Student: Which surface of the target does the binder cover? The target is an HTH-like domain-containing protein from Streptomycetaceae, and the binder is an 87-residue minibinder.

Target: MRSRFQFVDDHRDTYEVKRLCHVLDVNRSSYYKWLAGAEARAARQHKDRVLAEEIRQVHGESGGAYGSPRVTAELREKGRRINEKRVARLMRTFSITGIRLRRRVRTTVPDPASSPVPDLFQRVAA

Starting binder: NDSEEIEEKIIAFIKIFEGNIRALFKAKEKGDYELMRRLAMEFYALYKEFIELMEKTDDDDELVREARDAFEIMKILIKELFEEPNQ

A model of the two together, with the target as the first chain:
């Protein structure tokens, strides 16, 4: 259960990791392995957000007309070493779509709420 | 003597709580929220008894501090399990 490891991480400033893991019936070594993967994932997400902002700026400079091949070419001209598959994925994930040159049409979908932290919902059990 | 009896009670409470938590995880996996509610009510009843016991003990004892931490962790865990969406 992913929430057990997240629970440990959320409370380790208050309680010992050993104690938290014991209560949750998880191995301490498994928690540290999970933590290392989570940190790597967060670093990738941050890099993706930074790159998505660059993509958005290039896309906006084109008046919203460029698809991923041309956005990729523009990013490469600005010194980025990046492949088109990654640009296309980020454009889809962040809802950056080509707009026809004739007029600006609302083709973007609002980004989903970020931060899917498990405690987004405030529900009282008792 | 009294200290030893109190320690035995604390250990017994911890074992009961560990079993309750494992049952709660299984109920959560099945989406059995009625069983989850019943298990949570049982935990809070036992937690009340534990707190009354702790008020009679010296907070400086390492076993007492460890038990208090474990029970507070369990209390937080139960609250969060009810806030999580089903798997």
């Amino acid at each position: 259960m992913r929430s057990r490891f997240q629970f440990v991480d959320d409370h380790r400033d208050t309680y010992e990791v050993k104690r938290l893991c014991h209560v949750l019936d998880v191995n301490r070594s498994s928690y540290y392995k999970w933590l290392a993967g989570a940190e790597a994932r967060a670093a990738r997400q941050h890099k993706d957000r930074v790159l998505a902002e660059e993509i958005r700026q290039v896309h906006g400079e084109s008046g919203g007309a460029y698809g991923s091949p041309r956005v990729t070419a523009e990013l490469r001209e600005k010194g980025r070493r990046i492949n088109e598959k990654r640009v296309a994925r980020l454009m889809r994930t962040f809802s950056i779509t080509g707009i026809r040159l004739r007029r600006r049409v609302r083709t973007t979908v609002p980004d989903p709420a970020s931060s899917p932290v498990p405690d987004l919902f405030q529900r009282v059990a008792a | 003597n009294d200290s030893e009896e109190i320690e035995e009670k604390i250990i017994a409470f911890i074992k009961i709580f560990e079993g309750n938590i494992r049952a709660l995880f299984k109920a959560k996996e099945k989406g059995d929220y009625e069983l989850m509610r019943r298990l949570a009510m049982e935990f809070y009843a036992l937690y009340k008894e534990f707190i009354e016991l702790m008020e009679k003990t010296d907070d400086d004892d390492e076993l007492v501090r460890e038990a208090r931490d474990a029970f507070e962790i369990m209390k937080i865990l139960i609250k969060e399990l009810f806030e999580e969406p089903n798997q």

Tutor: It covers a largely helical patch near the target's N-terminus, where hydrophobic Phe7, Leu20, Val23 and Leu24 lie among Met1, Arg4, His11, Tyr15, Arg19 and His22. The binder meets it with helices 1 and 3. Every structure here is modelled, and every change in binding is computed rather than measured.

Student: What happens when the binder's glutamate 18 goes to methionine?

Tutor: Computed binding stays about level. Glu18, on helix 1, hydrogen-bonds to the target's His22, and methionine packs against that ring instead. One contact may compensate for the other. The starting design remains the running best.

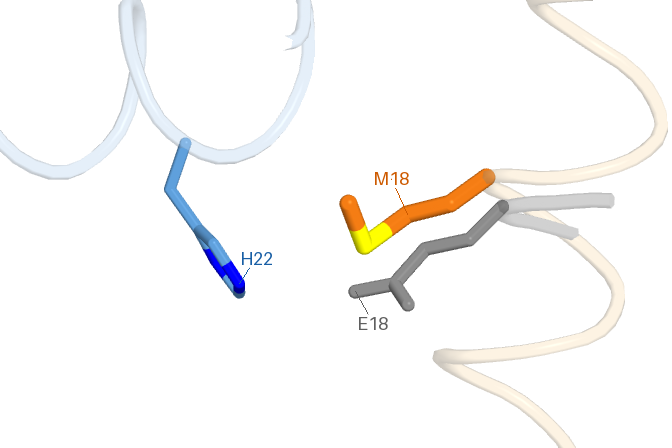
Glutamate 18 to methionine beside the target's His22, with the old side chain gray, the new one orange and target residues blue. Only one of the repeated predictions is pictured each time, with dashes for its possible hydrogen bonds; the description keeps to bonds found in a majority of the models.

Student: And phenylalanine 25 to leucine with leucine 77 to methionine?

Tutor: The mutant is about equal by the score and is not kept. On helix 1, position 25 holds on to the target's Arg4 but leaves Met1 and Leu24. On helix 3, position 77 retains the target's Phe7 but loses Leu24. A new hydrogen bond from the binder's Arg22 to the target's His22 backbone may offset those losses.

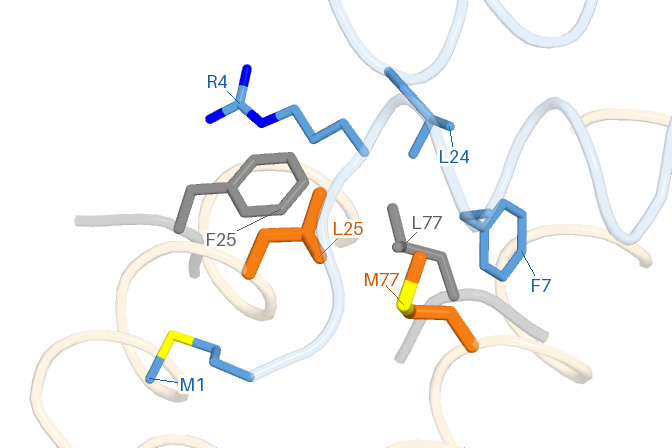
Phenylalanine 25 to leucine and leucine 77 to methionine, with the target's Met1, Arg4, Phe7 and Leu24.

Student: What about glutamate 83 to leucine?

Tutor: It makes no real predicted difference, so the running best stands. Neither side chain at this helix 3 position touches the target consistently.

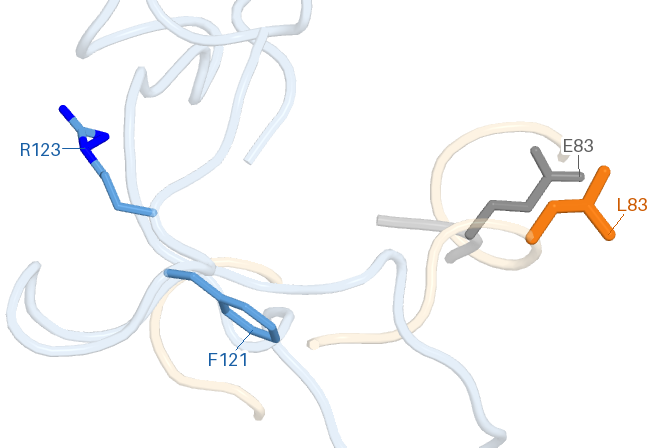
Glutamate 83 to leucine, with the target's Phe121 and Arg123.

Student: How does lysine 48 to proline fare?

Tutor: It is predicted to improve binding, and becomes the running best. Position 48, on helix 2, has no steady target contact either way, but the binder repositions. Its Glu18 gains a salt bridge to the target's Arg19, and its Arg22 hydrogen-bonds to the backbone of the target's His22 and Val23. Its Ile73 and Leu77 lose the target's Arg19 and Leu24, respectively. Proline tends to bend helices, so the effect may be indirect.

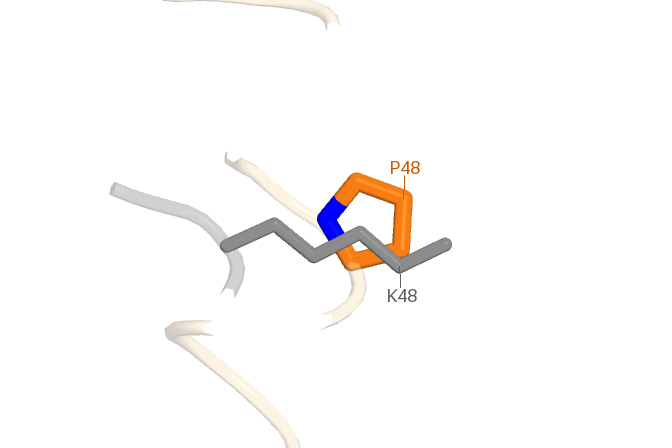
Lysine 48 to proline, with no target residue near enough to draw.

Student: What of phenylalanine 25 to valine plus glutamate 29 to glutamine?

Tutor: Computed binding goes down, and both are dropped. Phe25 now spans the target's Ser3, Arg4, Phe7 and Leu24, whereas short valine reaches only Arg4. Neutral glutamine gives up Glu29's salt bridge to that arginine and its hydrogen bond to the target's Met1 backbone. Either loss could be responsible.

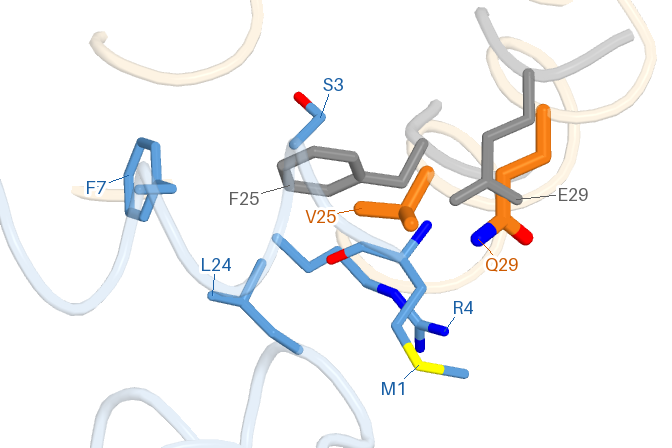
Phenylalanine 25 to valine and glutamate 29 to glutamine, with the target's Met1, Ser3, Arg4, Phe7 and Leu24.

Student: And glutamate 80 to methionine alone?

Tutor: That is predicted to impair binding, so glutamate stays. Both side chains lie against the target's Phe7 from helix 3, but only glutamate hydrogen-bonds to its His11. That bond seems to outweigh the relief of removing a negative charge near the target's Asp10.

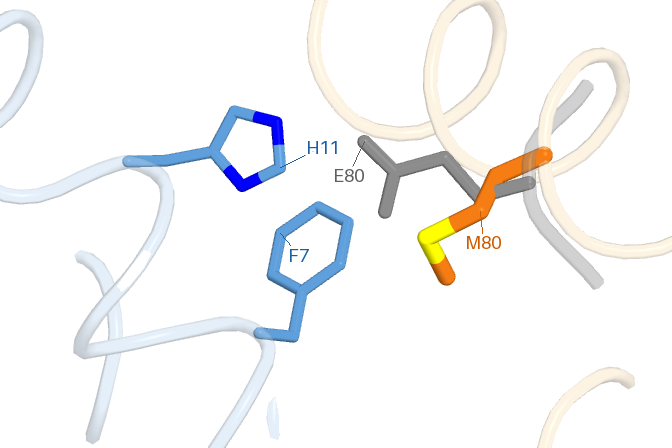
Glutamate 80 to methionine, with the target's Phe7 and His11.

Student: What comes of lysine 28 to histidine with tyrosine 47 to glutamate?

Tutor: This mutant is superior by the score and takes over as the running best. Neither position, on helices 1 and 2 respectively, has a lasting target contact before or after, so the contacts leave the gain unexplained.

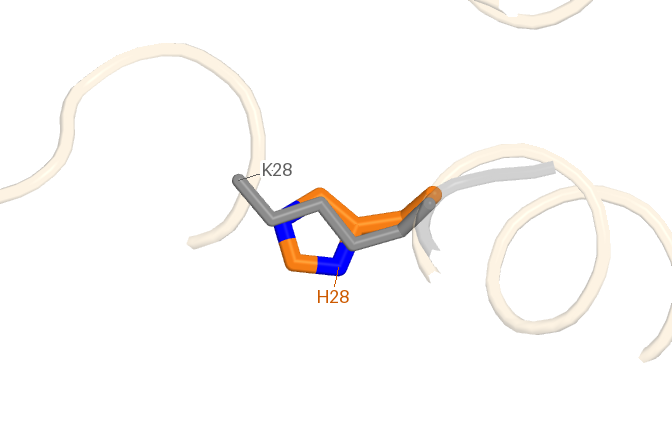
Lysine 28 to histidine, with no target residue within drawing range.

Student: Suppose isoleucine 21 goes to methionine, arginine 22 to glutamate and aspartate 69 to serine?

Tutor: Computed binding falls sharply, and the set is discarded. In the running best, Ile21 rests on the target's Val23, Asp69 on its Tyr15, and Arg22 bonds to its backbone while lying against Asp25. The mutant has no reliable placement. Putting glutamate near that aspartate could cause repulsion, but the edits cannot be separated.

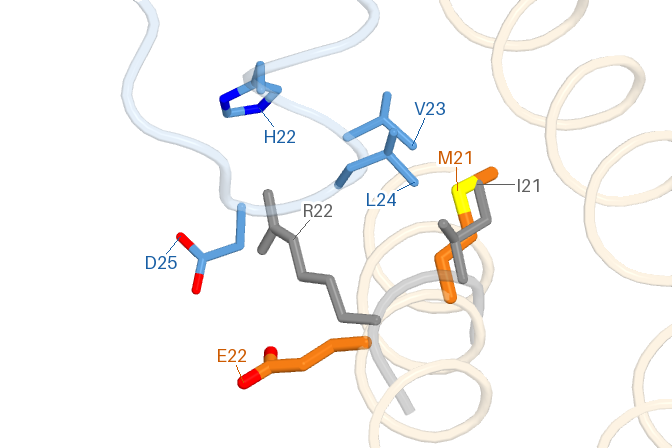
Arginine 22 to glutamate and isoleucine 21 to methionine, with the target's His22, Val23, Leu24 and Asp25.

Student: What about isoleucine 21 to alanine with phenylalanine 25 to leucine?

Tutor: The pair is inferior by the score and is set aside. Alanine only grazes the target's Val23, and leucine keeps its Arg4 and Leu24 but not Ser3 or Phe7. The binder shifts, its Glu62 and Asp69 replacing Glu18 as partners of the target's Arg19. Thinner packing along helix 1 may be the cost.

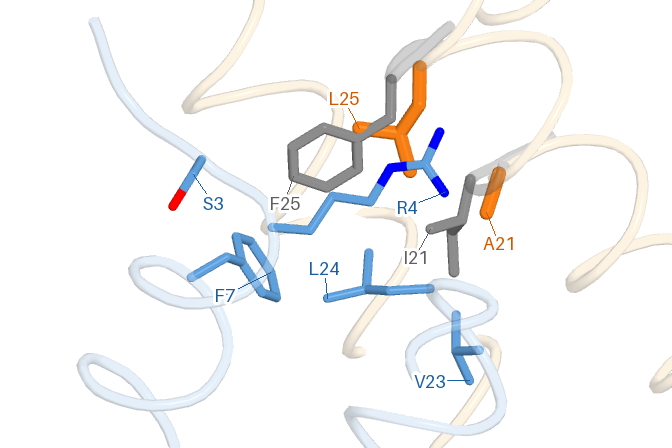
Phenylalanine 25 to leucine and isoleucine 21 to alanine, with the target's Ser3, Arg4, Phe7, Val23 and Leu24.

Student: And aspartate 69 to glutamine, alanine 70 to isoleucine, leucine 77 to glutamine and glutamate 80 to arginine?

Tutor: Together they are predicted to impair binding severely, and none is kept. No dependable binding arrangement emerges. These helix 3 edits disturb packing on the target's Tyr15 and Phe7 and replace the partner of its His11. Polar glutamine probably suits Phe7 less than leucine does, though no edit can be singled out.

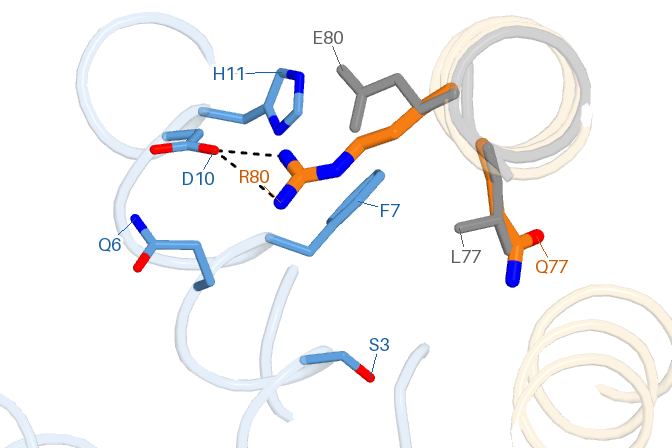
Glutamate 80 to arginine and leucine 77 to glutamine, with the target's Ser3, Gln6, Phe7, Asp10 and His11.

Student: How about arginine 22 to isoleucine, lysine 26 to methionine, glutamate 29 to methionine and glutamate 80 to histidine?

Tutor: Computed binding drops steeply, leaving the running best in place. The mutant's position on the target is uncertain. Lys26 only brushes the target's Arg4, but the other replaced side chains bond to its backbone, Arg4 and His11. Removing those polar links together plausibly explains the fall.

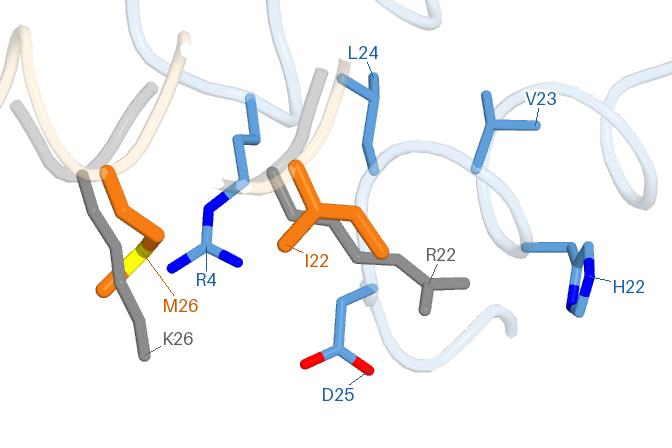
Arginine 22 to isoleucine and lysine 26 to methionine, with the target's Arg4, His22, Val23, Leu24 and Asp25.

Student: What do phenylalanine 25 to methionine and glutamate 66 to glutamine do?

Tutor: They leave predicted binding much the same and are not adopted. Methionine still covers the target's Arg4 and Leu24, though not Ser3 or Phe7. Gln66 packs against the target's Arg19 and keeps a backbone hydrogen bond with it, which needs no side-chain charge.

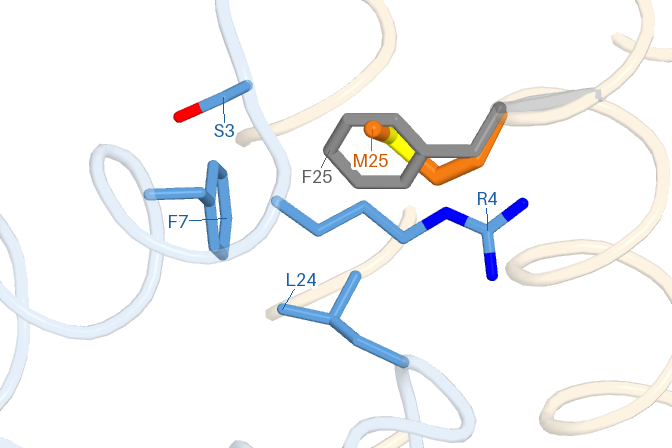
Phenylalanine 25 to methionine, with the target's Ser3, Arg4, Phe7 and Leu24.

Student: And glutamate 8 to arginine, asparagine 20 to leucine and alanine 70 to aspartate?

Tutor: Computed binding goes up, making this the running best. Positions 8 and 20 form no regular target contacts. Ala70 hardly reaches the target's Arg19, while aspartate makes a salt bridge to it and packs on Val23. The binder resettles: its Glu72 gains the target's Tyr15 and its Ile73 gains Arg19 and Leu20, while its Glu18 loses Arg19 and both Glu18 and Ile21 leave Val23. The new charge pair is a likely contributor, but is not tested alone.

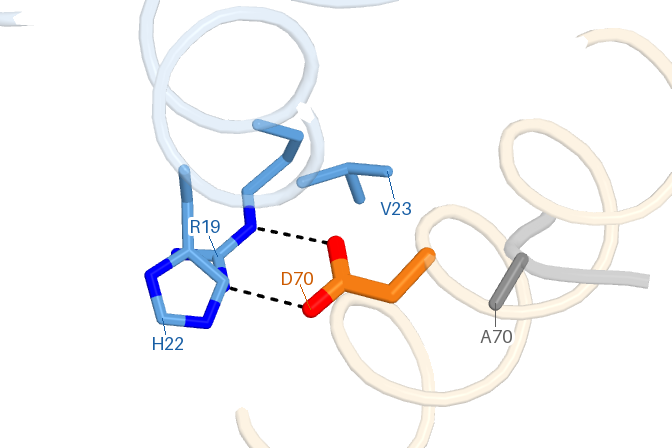
Alanine 70 to aspartate, with the target's Arg19, His22 and Val23.

Student: What about glutamate 7 to lysine, phenylalanine 25 to leucine, glutamate 29 to aspartate and isoleucine 78 to valine?

Tutor: The combination is predicted to improve binding and is carried forward as the running best. Leucine packs on the target's Arg4 and Leu24, just as phenylalanine does in this background. Asp29 forms a salt bridge with that arginine, which Glu29 by now scarcely touches. Positions 7 and 78 make no steady target contact, and the binder's Glu80 gains a backbone-to-backbone hydrogen bond with the target's Met1.

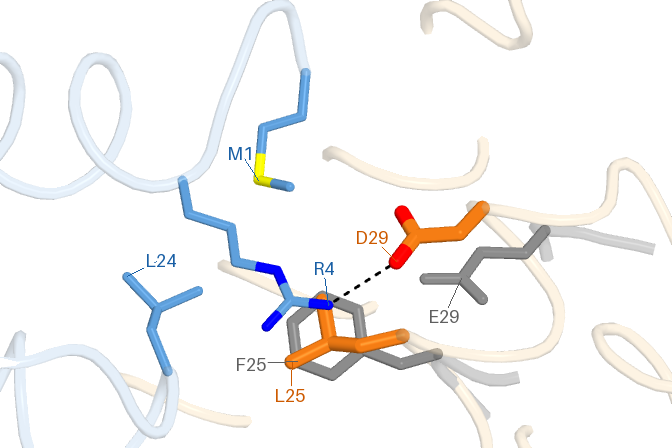
Phenylalanine 25 to leucine and glutamate 29 to aspartate, with the target's Met1, Arg4 and Leu24.

Student: And glutamate 18 to valine?

Tutor: It is inferior by the score, so Glu18 remains. The hydrogen bond to the target's His22 disappears, and as the binder moves, its Leu77 and Glu80 lose the target's Met1. Since methionine is tolerated here in the starting design, reaching the histidine may matter more than charge.

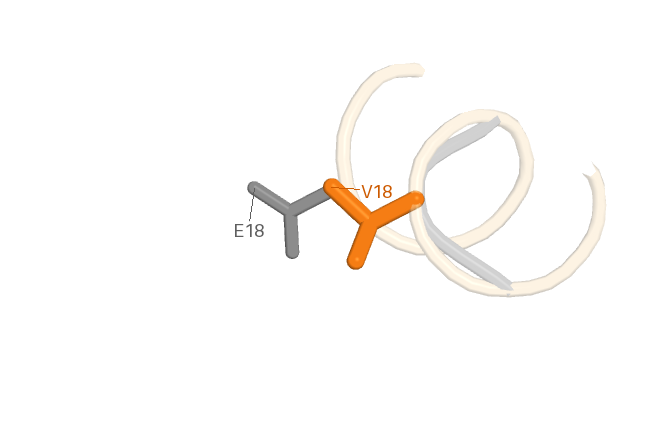
Glutamate 18 to valine, with the old binder overlaid on the new pose and no target residue close enough to show.

Student: What if leucine 25 goes back to phenylalanine?

Tutor: Computed binding goes down, and leucine stays. Both pack on the target's Arg4 and Leu24, but with the ring, the binder's Glu80 loses its backbone bond to the target's Met1. This isolates a preference for leucine, perhaps through a better fit, but only in this background: earlier mutants containing it show no gain.

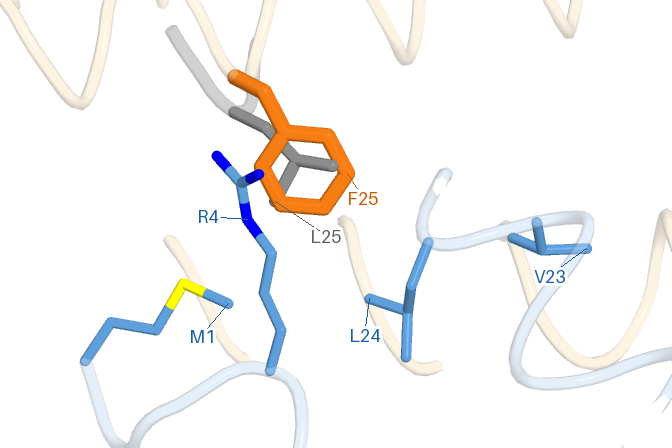
Leucine 25 to phenylalanine, with the target's Met1, Arg4, Val23 and Leu24.

Student: How do aspartate 69 to methionine and aspartate 70 to tryptophan fare?

Tutor: The mutant is far inferior by the score and is rejected. Methionine keeps the target's Tyr15 and adds Arg19, while tryptophan keeps Val23 but cannot form the salt bridge to Arg19. The binder's Glu18 also loses the target's His22, and its Arg22 trades a salt bridge with Asp25 for backbone bonds. Added hydrophobic bulk seems a poor substitute for acids beside an arginine.

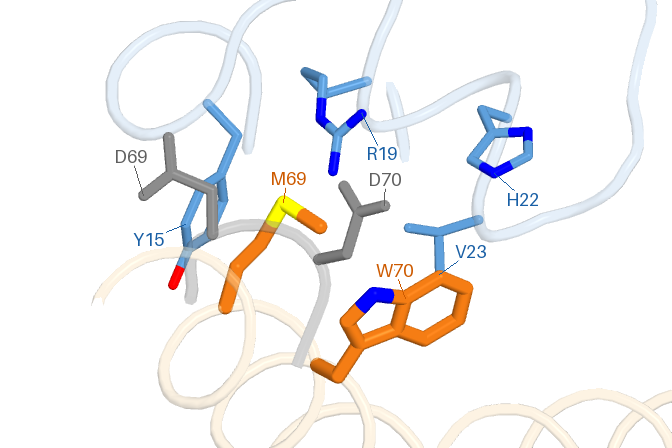
Aspartate 70 to tryptophan and aspartate 69 to methionine, with the target's Tyr15, Arg19, His22 and Val23.

Student: And arginine 22 to lysine?

Tutor: Predicted binding is essentially unchanged, and arginine is retained. Its salt bridge with the target's Asp25 gives way to simple packing. Lysine is still positive, which may be enough.

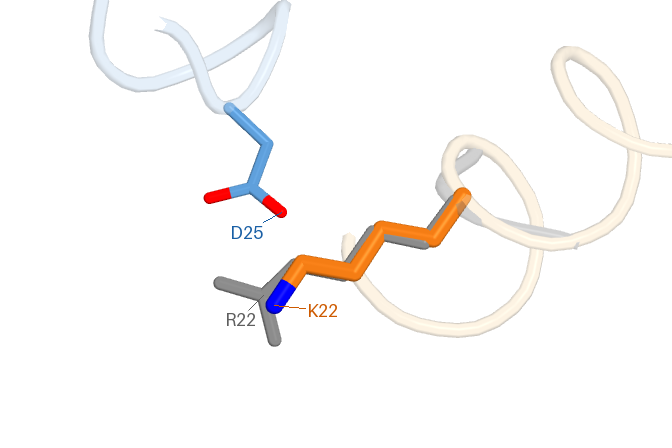
Arginine 22 to lysine, with the target's Asp25.

Student: What about isoleucine 73 to alanine, isoleucine 76 to glutamate, glutamate 80 to tryptophan and glutamate 84 to methionine?

Tutor: They are predicted to impair binding greatly, and none is kept. Ala73 retains the target's Tyr15 and Arg19 but loses Phe7, Leu20 and Val23. Glu76 hydrogen-bonds to the target's His11, yet puts a charge against Phe7. Trp80 gives up the bonds to the target's His11 and Met1 and engages its Arg2, while position 84, in a loop, loses a faint contact with Met1. Hollowing out the hydrophobic center is a plausible cause, though not an isolated one.

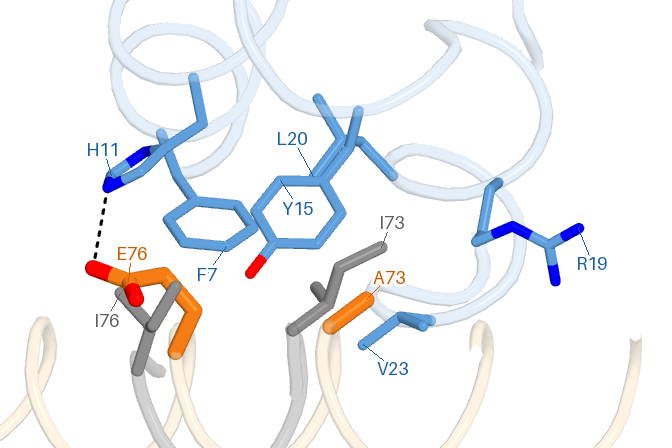
Isoleucine 73 to alanine and isoleucine 76 to glutamate, with the target's Phe7, His11, Tyr15, Arg19, Leu20 and Val23.

Student: Which design is best overall?

Tutor: The mutant that introduces Lys7, Leu25, Asp29 and Val78, on top of Pro48, His28, Glu47, Arg8, Leu20 and Asp70. It is far superior to the start by the score, and its modelled interface is confident.

Final binder: NDSEEIKRKIIAFIKIFEGLIRALLKAHDKGDYELMRRLAMEFYALEPEFIELMEKTDDDDELVREARDDFEIMKILVKELFEEPNQ

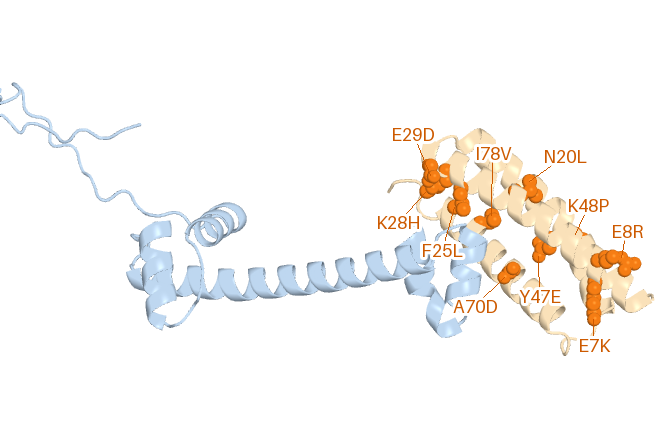
The final complex, with the target pale blue, the binder pale orange and side chains that differ from the start as orange spheres.

Student: So what does this target want from a binder?

Tutor: The predictions favor a hydrophobic center on helix 3, with the binder's Ile73, Met74, Ile76 and Leu77 covering the target's Phe7, Leu20, Val23 and Leu24. On helix 1, they favor leucine at 25 in the final setting, against the target's Arg4 and Leu24.

Around that center they favor complementary polar side chains: acids at the binder's 66 and 70 for the target's Arg19, an acid at 29 for Arg4, a positive residue at 22 for Asp25, glutamate at 80 for His11, and something long enough at 18 to reach His22. Single edits support the choices at 18, 25 and 80; the rest lean on contacts, neutral swaps or combined edits.

The predictions argue against shrinking the central side chains or making them polar, reversing the charge at 22, and replacing the acids at 70 and 80 with hydrophobic residues.